Side-chain swaps in a nanobody designed against UPF0102 protein DDW89_05570

The target is UPF0102 protein DDW89_05570 from Gammaproteobacteria.

Target sequence: MSGSGAQAEDIALEHLLGRGLQLITRNYRCRGGEIDLIMSDKQILVFIEVRHRTRTDFGTPEATVSHSKRRRLVLAARTYLYTHLMYAARPMRFDVLAIQGPLLERRIRWVQNAFASDE

Starting nanobody (VHH), numbered sequentially along the chain: EVQLVESGGGTVQPGGSLRLSCEVSGTNFIIINMGWDRQAPGKQRELVATIFKDGYIYYADSVKGRFAISRDKDKNTVYLEMNNLKPEDTAVYYCDVLYRDLVTGRFLHSWGQGTQVTVSS

The two are predicted to dock like this:
């Protein structure tokens, strides 16, 4: 992981903790994929992709996640549930935490339920 | 919210074949993926095969080339053709569905009661 990516994850985590989510684990990896942050929002299990762009073509640093990345995130989430049965019946959502700009001057956009419209 | 009806387990000799099926029914949902996992005695549950709505398929390395997953386009039914079965394939096989509940917008897992597959001479 690049140092910039680790710093971005720390910023995302701090932001989401401040919004009342609770951390379950970070940097979960399995054969099928990886998940940057796994958190809970009350009873909802939240799988979070953290994205950081220092500079863009004035486009938004959006929740644009490739179809392939979405599938890998979903497979990692399923694998997580198989190994953590206490969460197996919980409703889930997939969020993107987008950070744009230099980390000292960043802008944060939290897109909840980011995959709902792209199905 | 969804209901799963699975079938097709049994006992076969090594080298034999079985076909598992699972039909998913209900209202107000969209299937994200359907598939199978399994749990052998004394082992952790593992993903076996998954087919996504767009047709992308994932297989665990241990079953590639021997197992084939497919779905019926007219139903929410998933099949697992298991060929050249080995004693190591002995396990309870669970149908597993990830779906989005259209009323709440949430993603949910549902899986069946499991069906026993036993490979022995």

All structures and effects on binding described here are inferred by computation, and none is measured.

Round 1 tests Y56->W in the binder's CDR2, and predicted binding is essentially unchanged. The tyrosine lies against target R71, and the larger indole also reaches L75 on the same helix. The added contact brings no evident benefit, so the starting design remains the baseline, the best design so far.

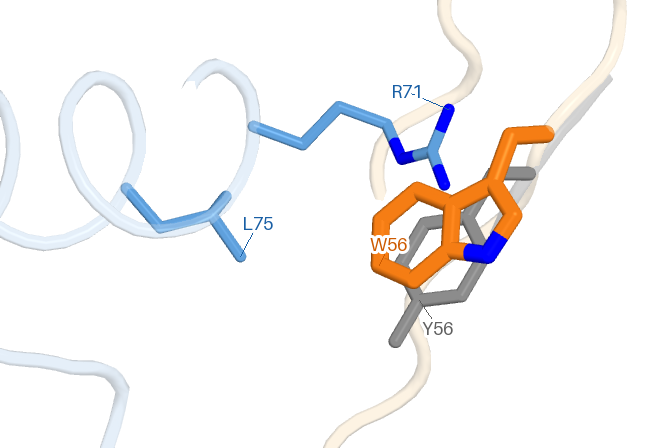
Y56->W beside target R71 and L75, with the old side chain gray, the new one orange and target residues blue. These views use one predicted model apiece and draw its polar contacts as dashes; a bond that most other predictions lack is treated as absent in the text.

Round 2 combines D96->W, L98->A and G105->D in CDR3, and is expected to reduce affinity sharply. In the baseline, binder D96 forms a salt bridge with target R78 and a hydrogen bond with Y82, while binder L98 meets target V74 and binder G105 grazes target N113. The variant cannot be placed reliably and is discarded. Exchanging an arginine's charge partner for a bulky ring is one plausible cause.

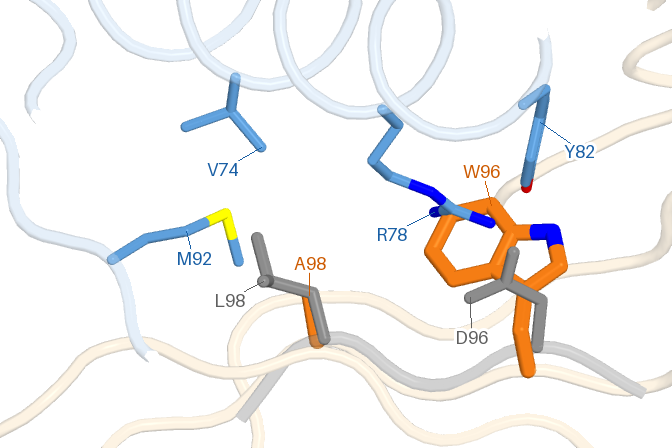
D96->W and L98->A laid onto the earlier pose, with target V74, R78, Y82 and M92.

In round 3, the CDR2 swap D54->T makes predicted binding weaker. Aspartate pairs with target R71, whereas the neutral threonine gives up that salt bridge and touches target E119. This suggests that the negative charge is useful, and the aspartate stays.

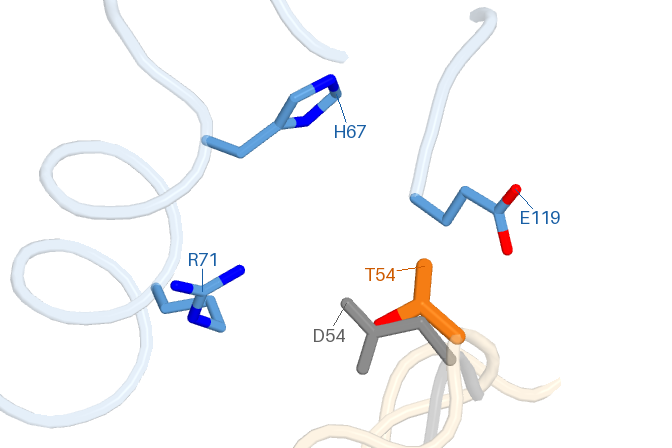
D54->T with target H67, R71 and E119.

Round 4 brings together N33->Y in CDR1, Y56->W in CDR2 and H109->Y in CDR3, a set expected to enhance affinity. Binder N33 hardly reaches target V74 and R78, but tyrosine rests on both and hydrogen-bonds to R78. At binder position 109, tyrosine keeps the histidine's contacts with target R78 and L81, adds A77 and M92, and hydrogen-bonds to the backbone of V74 and R78. Binder W56 still lies against target R71. Since Y56->W alone makes little difference, fuller coverage of the helix by the tyrosines is the likely explanation, though their shares cannot be separated. All three swaps enter the baseline.

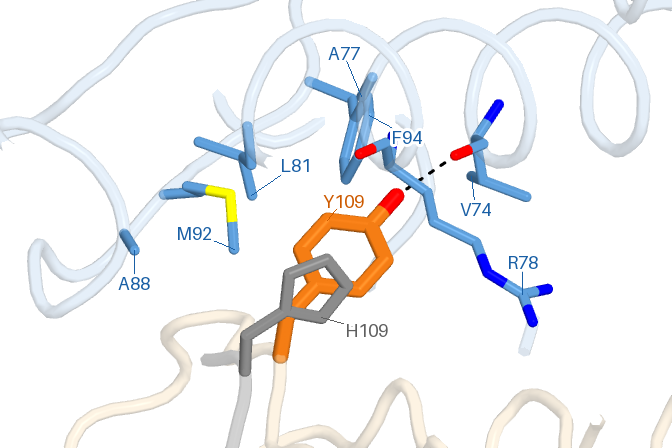
H109->Y among target V74, A77, R78, L81 and M92.

Round 5 makes the CDR2 swap Y58->F, which is predicted to be harmless but no help. Tyrosine only brushes target R31 and L75, and phenylalanine settles against L75. The hydroxyl appears dispensable, and the baseline is unchanged.

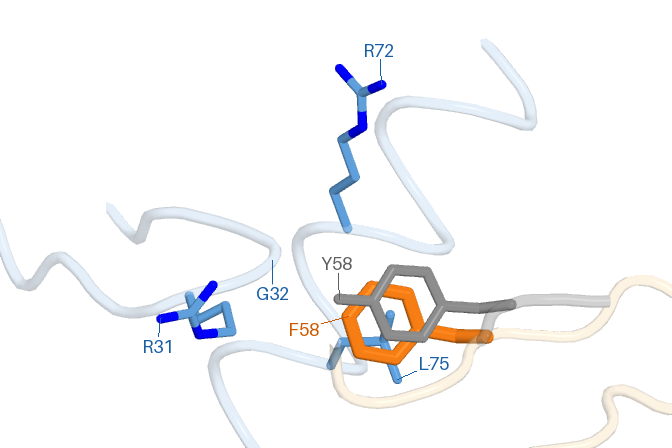
Y58->F with target R31, G32, R72 and L75.

With I30->L, D54->E and F107->V, one in each CDR, round 6 leaves predicted affinity about level. Leucine meets target E119 as isoleucine does, and glutamate preserves the salt bridge to target R71, consistent with charge mattering more than length there. Valine loses the phenyl ring's contacts with target F94, F115 and A116, but keeps the packing and main-chain hydrogen bond with M92 on a target strand. That bond needs no particular side chain, which may explain the tolerance. None of the swaps is kept.

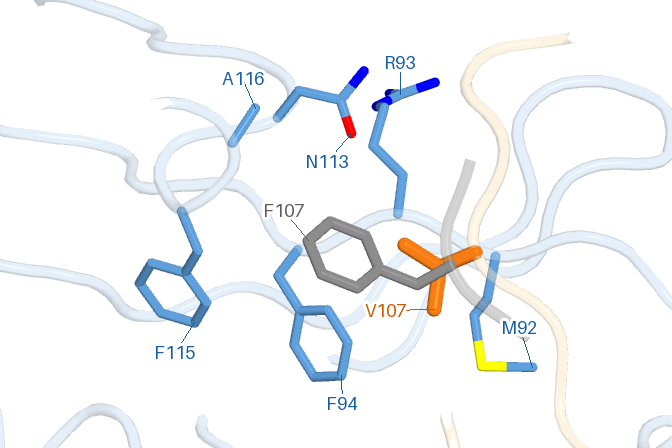
F107->V with target M92, F94, F115 and A116.

Round 7 introduces T50->N and F52->S in CDR2 with R100->G in CDR3, and the variant is far less likely to bind, by the model. In the baseline, binder T50 touches target L75 and hydrogen-bonds to R78, binder F52 covers target R71, V74 and L75, and binder R100 rests on target A116. No dependable pose emerges, so lost hydrophobic cover on the helix is only a candidate explanation. The baseline stands.

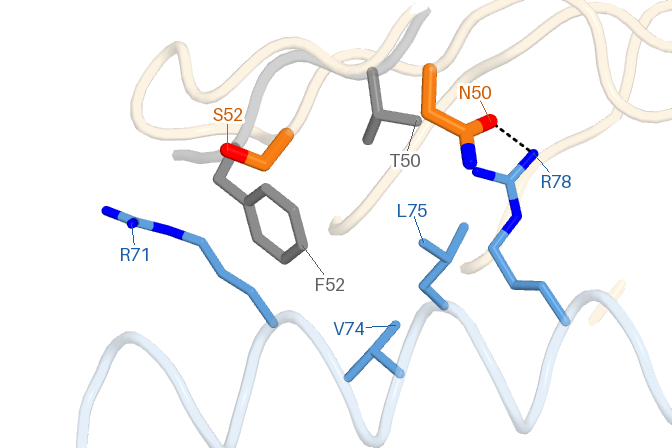
T50->N and F52->S with target R71, V74, L75 and R78.

Round 8 applies Y33->R, Y58->E and Y109->V across the CDRs, and predicted binding is much weaker. The swaps remove both tyrosines that lie against target R78 and put an acid near target R31 and L75. An arginine at binder position 33 might also be repelled by target R78, but the variant's placement is too uncertain to assign a cause. It is set aside.

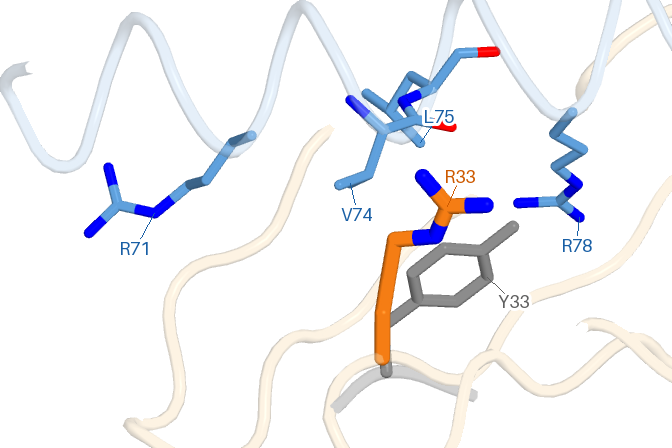
Y33->R laid onto the earlier pose, with target R71, V74, L75 and R78.

In round 9, Y33->E, F52->P and R100->W are together predicted to be harmful. Glutamate forms salt bridges with target R71 and R78, and tryptophan extends from target A116 to N113 and S117. However, neither glutamate nor proline reaches target V74, and both the proline and binder T50 are out of contact with target L75. The new charge pairs apparently fail to make up for lost nonpolar packing, and the set is dropped.

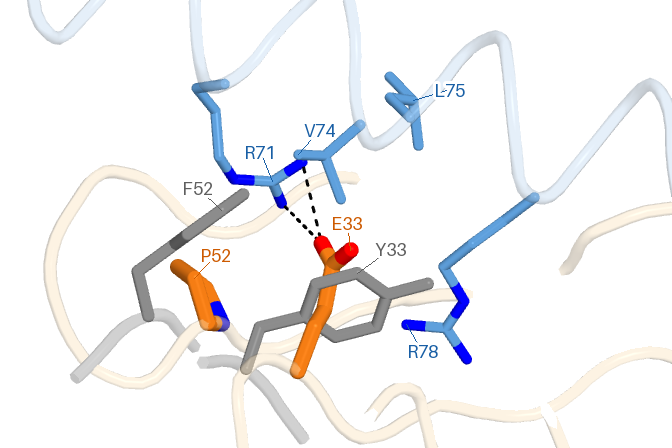
Y33->E and F52->P with target R71, V74, L75 and R78.

Round 10 alters CDR3 with D101->N, V103->I and F107->Y, and predicted binding is stronger. Binder positions 101 and 103 have no persistent target contact before or after. Tyrosine keeps the main-chain bond to target M92 and the packing on M92 and F94, while trading F115 and A116 for E119, to which it hydrogen-bonds. Binder I32 also comes against target E119. The new hydrogen bond is a plausible source of the gain, although indirect effects of the other swaps cannot be excluded. All three are carried forward.

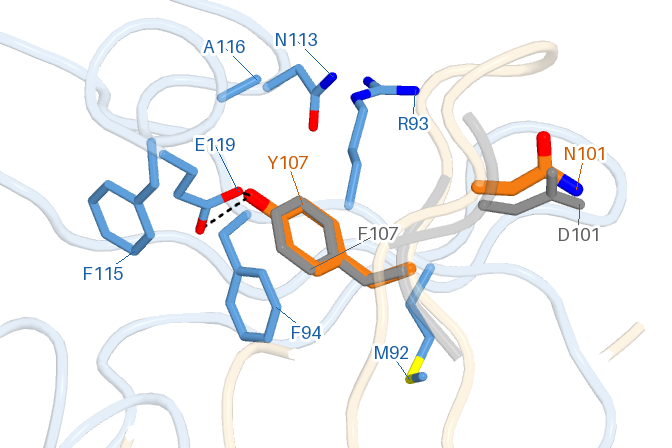
F107->Y and D101->N with target M92, F94, F115, A116 and E119.

Round 11 tries T50->S in CDR2 with R100->Y and Y109->I in CDR3, and expected affinity hardly moves. Serine loses the threonine's hydrogen bond to target R78 and only skims L75. Binder Y100 lies against target A116 and E119 without the arginine's hydrogen bond or salt bridge. Isoleucine still contacts target R78, L81 and M92, but makes no bonds to the helix backbone. These polar contacts thus seem dispensable in this combination, perhaps because much of the packing survives. The baseline is retained.

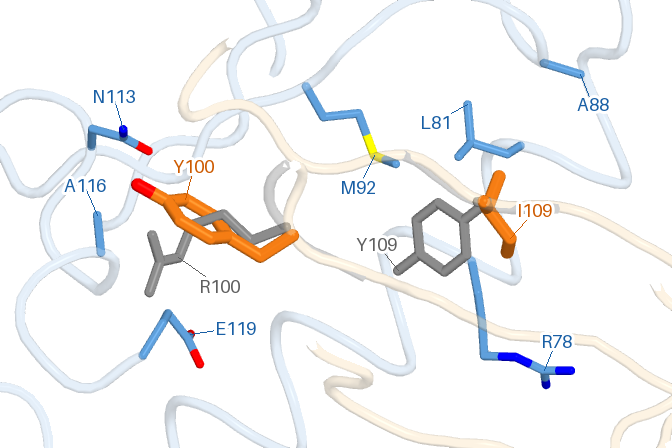
Y109->I and R100->Y with target R78, L81, M92, A116 and E119.

Round 12 restores three starting residues through W56->Y, Y107->F and Y109->H, which is expected to reduce affinity. Binder position 56 loses target L75, position 107 loses its hydrogen bond to target E119, and position 109 loses target A77 and the bonds to the helix backbone. Any of these losses could contribute, and the reversions are not adopted.

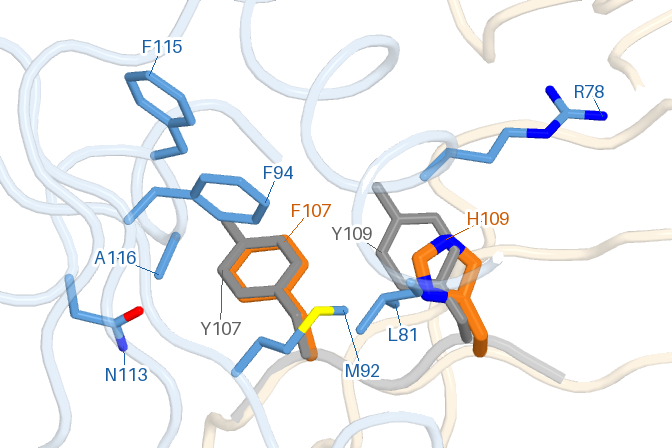
Y107->F and Y109->H with target R78, L81, M92, F94 and F115.

Round 13 makes the single CDR3 swap L108->Y, and the design is more likely to bind, by the model. Both side chains rest on P91 in a target loop, and binder framework residue W111 gains contact with target L85. Aromatic rings often stack favorably on proline, which may account for a gain that the contacts alone do not fully explain. Y108 joins the baseline.

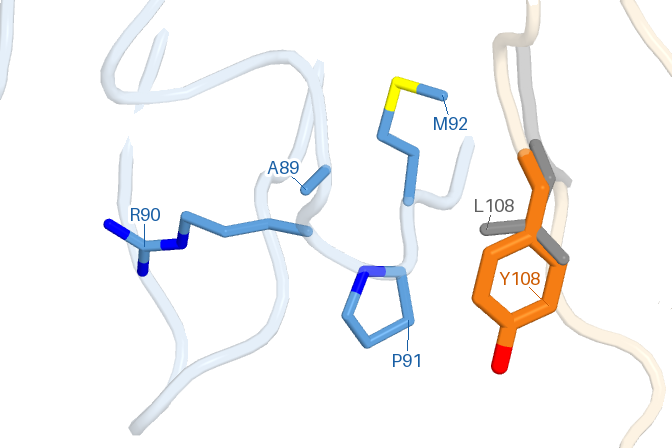
L108->Y with target A89, R90, P91 and M92.

In round 14, F52->P on its own in CDR2 is predicted to be very harmful. Phenylalanine spans target R71, V74 and L75, whereas proline makes no lasting contact. Binder T50 also leaves target L75, and binder framework residues W36 and L47 lose backbone hydrogen bonds to target R78 and Y82, respectively. A new contact between binder Y108 and target R90 does not compensate. Both the missing aromatic ring and proline's backbone constraints may matter, and F52 stays.

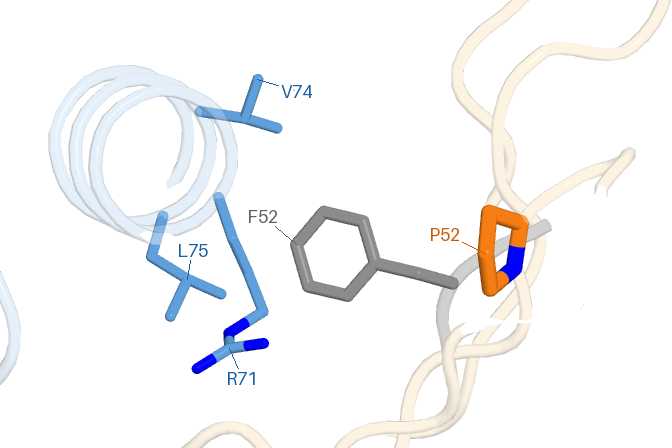
F52->P with target R71, V74 and L75.

Round 15 combines W56->Y, Y107->F and Y108->L, and predicted binding is far weaker. The first two swaps again give up contacts with target L75 and E119. Leucine still touches target P91, but binder L98 parts from target F94. The result agrees with the preference for Y108 in round 13, without showing how much each reversion costs. The baseline holds.

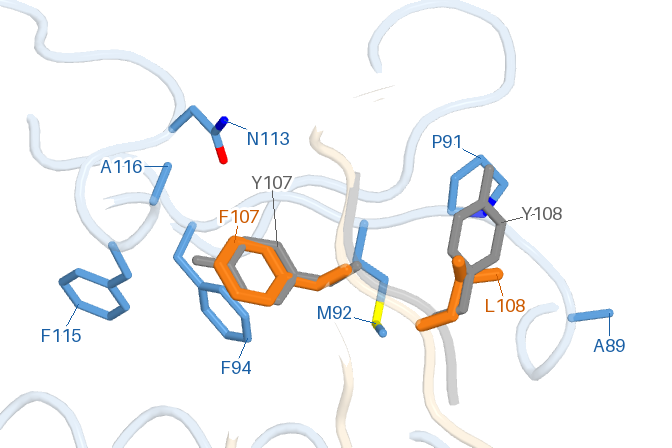
Y107->F and Y108->L with target P91, M92, F94 and F115.

Round 16 tests D96->Y in CDR3, a swap expected to reduce affinity greatly. The salt bridge to target R78 disappears, and the nanobody adopts a different pose in which the tyrosine meets target R31. Together with round 2, this suggests that the site suits a small acid, although lost charge and added bulk cannot be told apart. The swap is rejected.

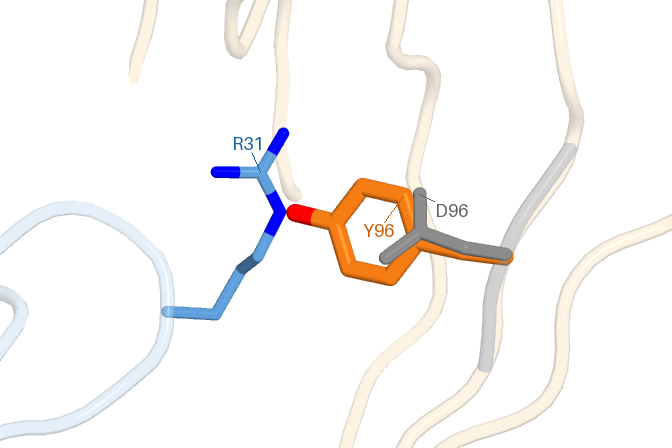
D96->Y with target R31, the old binder laid onto the new pose.

In round 17, K53->P and W56->Y in CDR2 with Y107->F in CDR3 make the design less likely to bind, by the model. The lysine's marginal contact with target E119 vanishes, binder position 56 again loses target L75, and position 107 loses its hydrogen bond to target E119. The proline's effect cannot be separated from that of the reversions, and none of the three is kept.

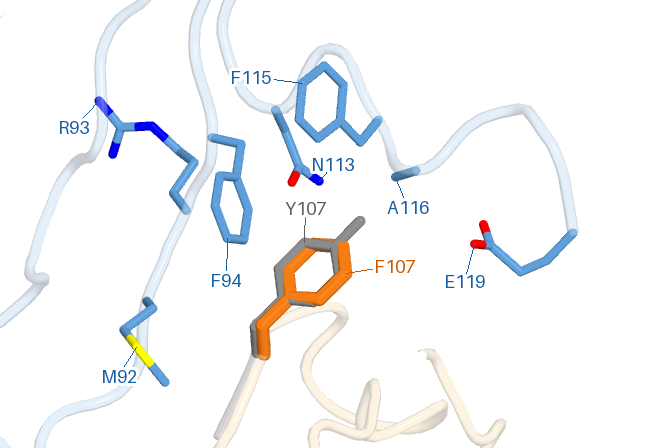
Y107->F with target M92, F94, F115 and E119.

The best design overall is the baseline set in round 13, carrying N33->Y, Y56->W, D101->N, V103->I, F107->Y, L108->Y and H109->Y. Its predicted binding is far stronger than that of the starting nanobody, and its interface is modelled with confidence.

Final sequence: EVQLVESGGGTVQPGGSLRLSCEVSGTNFIIIYMGWDRQAPGKQRELVATIFKDGWIYYADSVKGRFAISRDKDKNTVYLEMNNLKPEDTAVYYCDVLYRNLITGRYYYSWGQGTQVTVSS

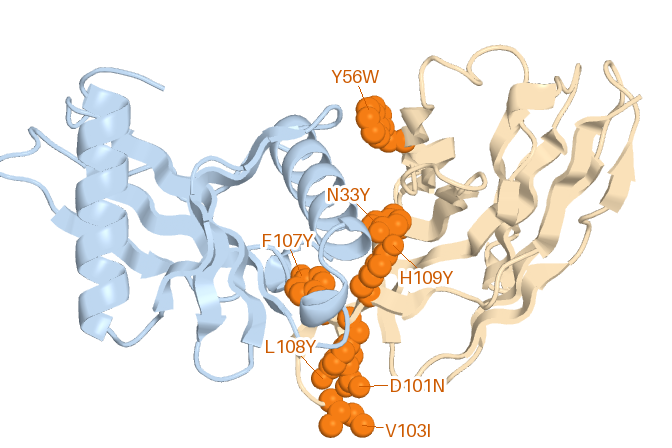
The whole final complex, with the target pale blue, the binder pale orange and side chains that differ from the start as orange spheres.

The predictions favor a binder that meets the target helix from R71 to Y82 with both acids and aromatic rings. Binder D96 and framework D37 pair with target R78, and an acid at binder position 54, apparently either aspartate or glutamate, pairs with target R71. Binder F52 and Y33 cover the nonpolar surface around target V74 and L75. Binder position 109, against target L81, does well with tyrosine and accepts isoleucine in one combination.

Along the target strand, the predictions favor a main-chain hydrogen bond from binder position 107 to target M92, probably best with a tyrosine that also reaches target E119, and a tyrosine at binder position 108 against target P91. Binder positions 56 and 58 tolerate the aromatic exchanges tried alone. The swaps to avoid are a bulky aromatic at binder position 96, proline at 52 and loss of the charge at 54. Giving up ring packing on the helix in exchange for additional salt bridges also appears unfavorable.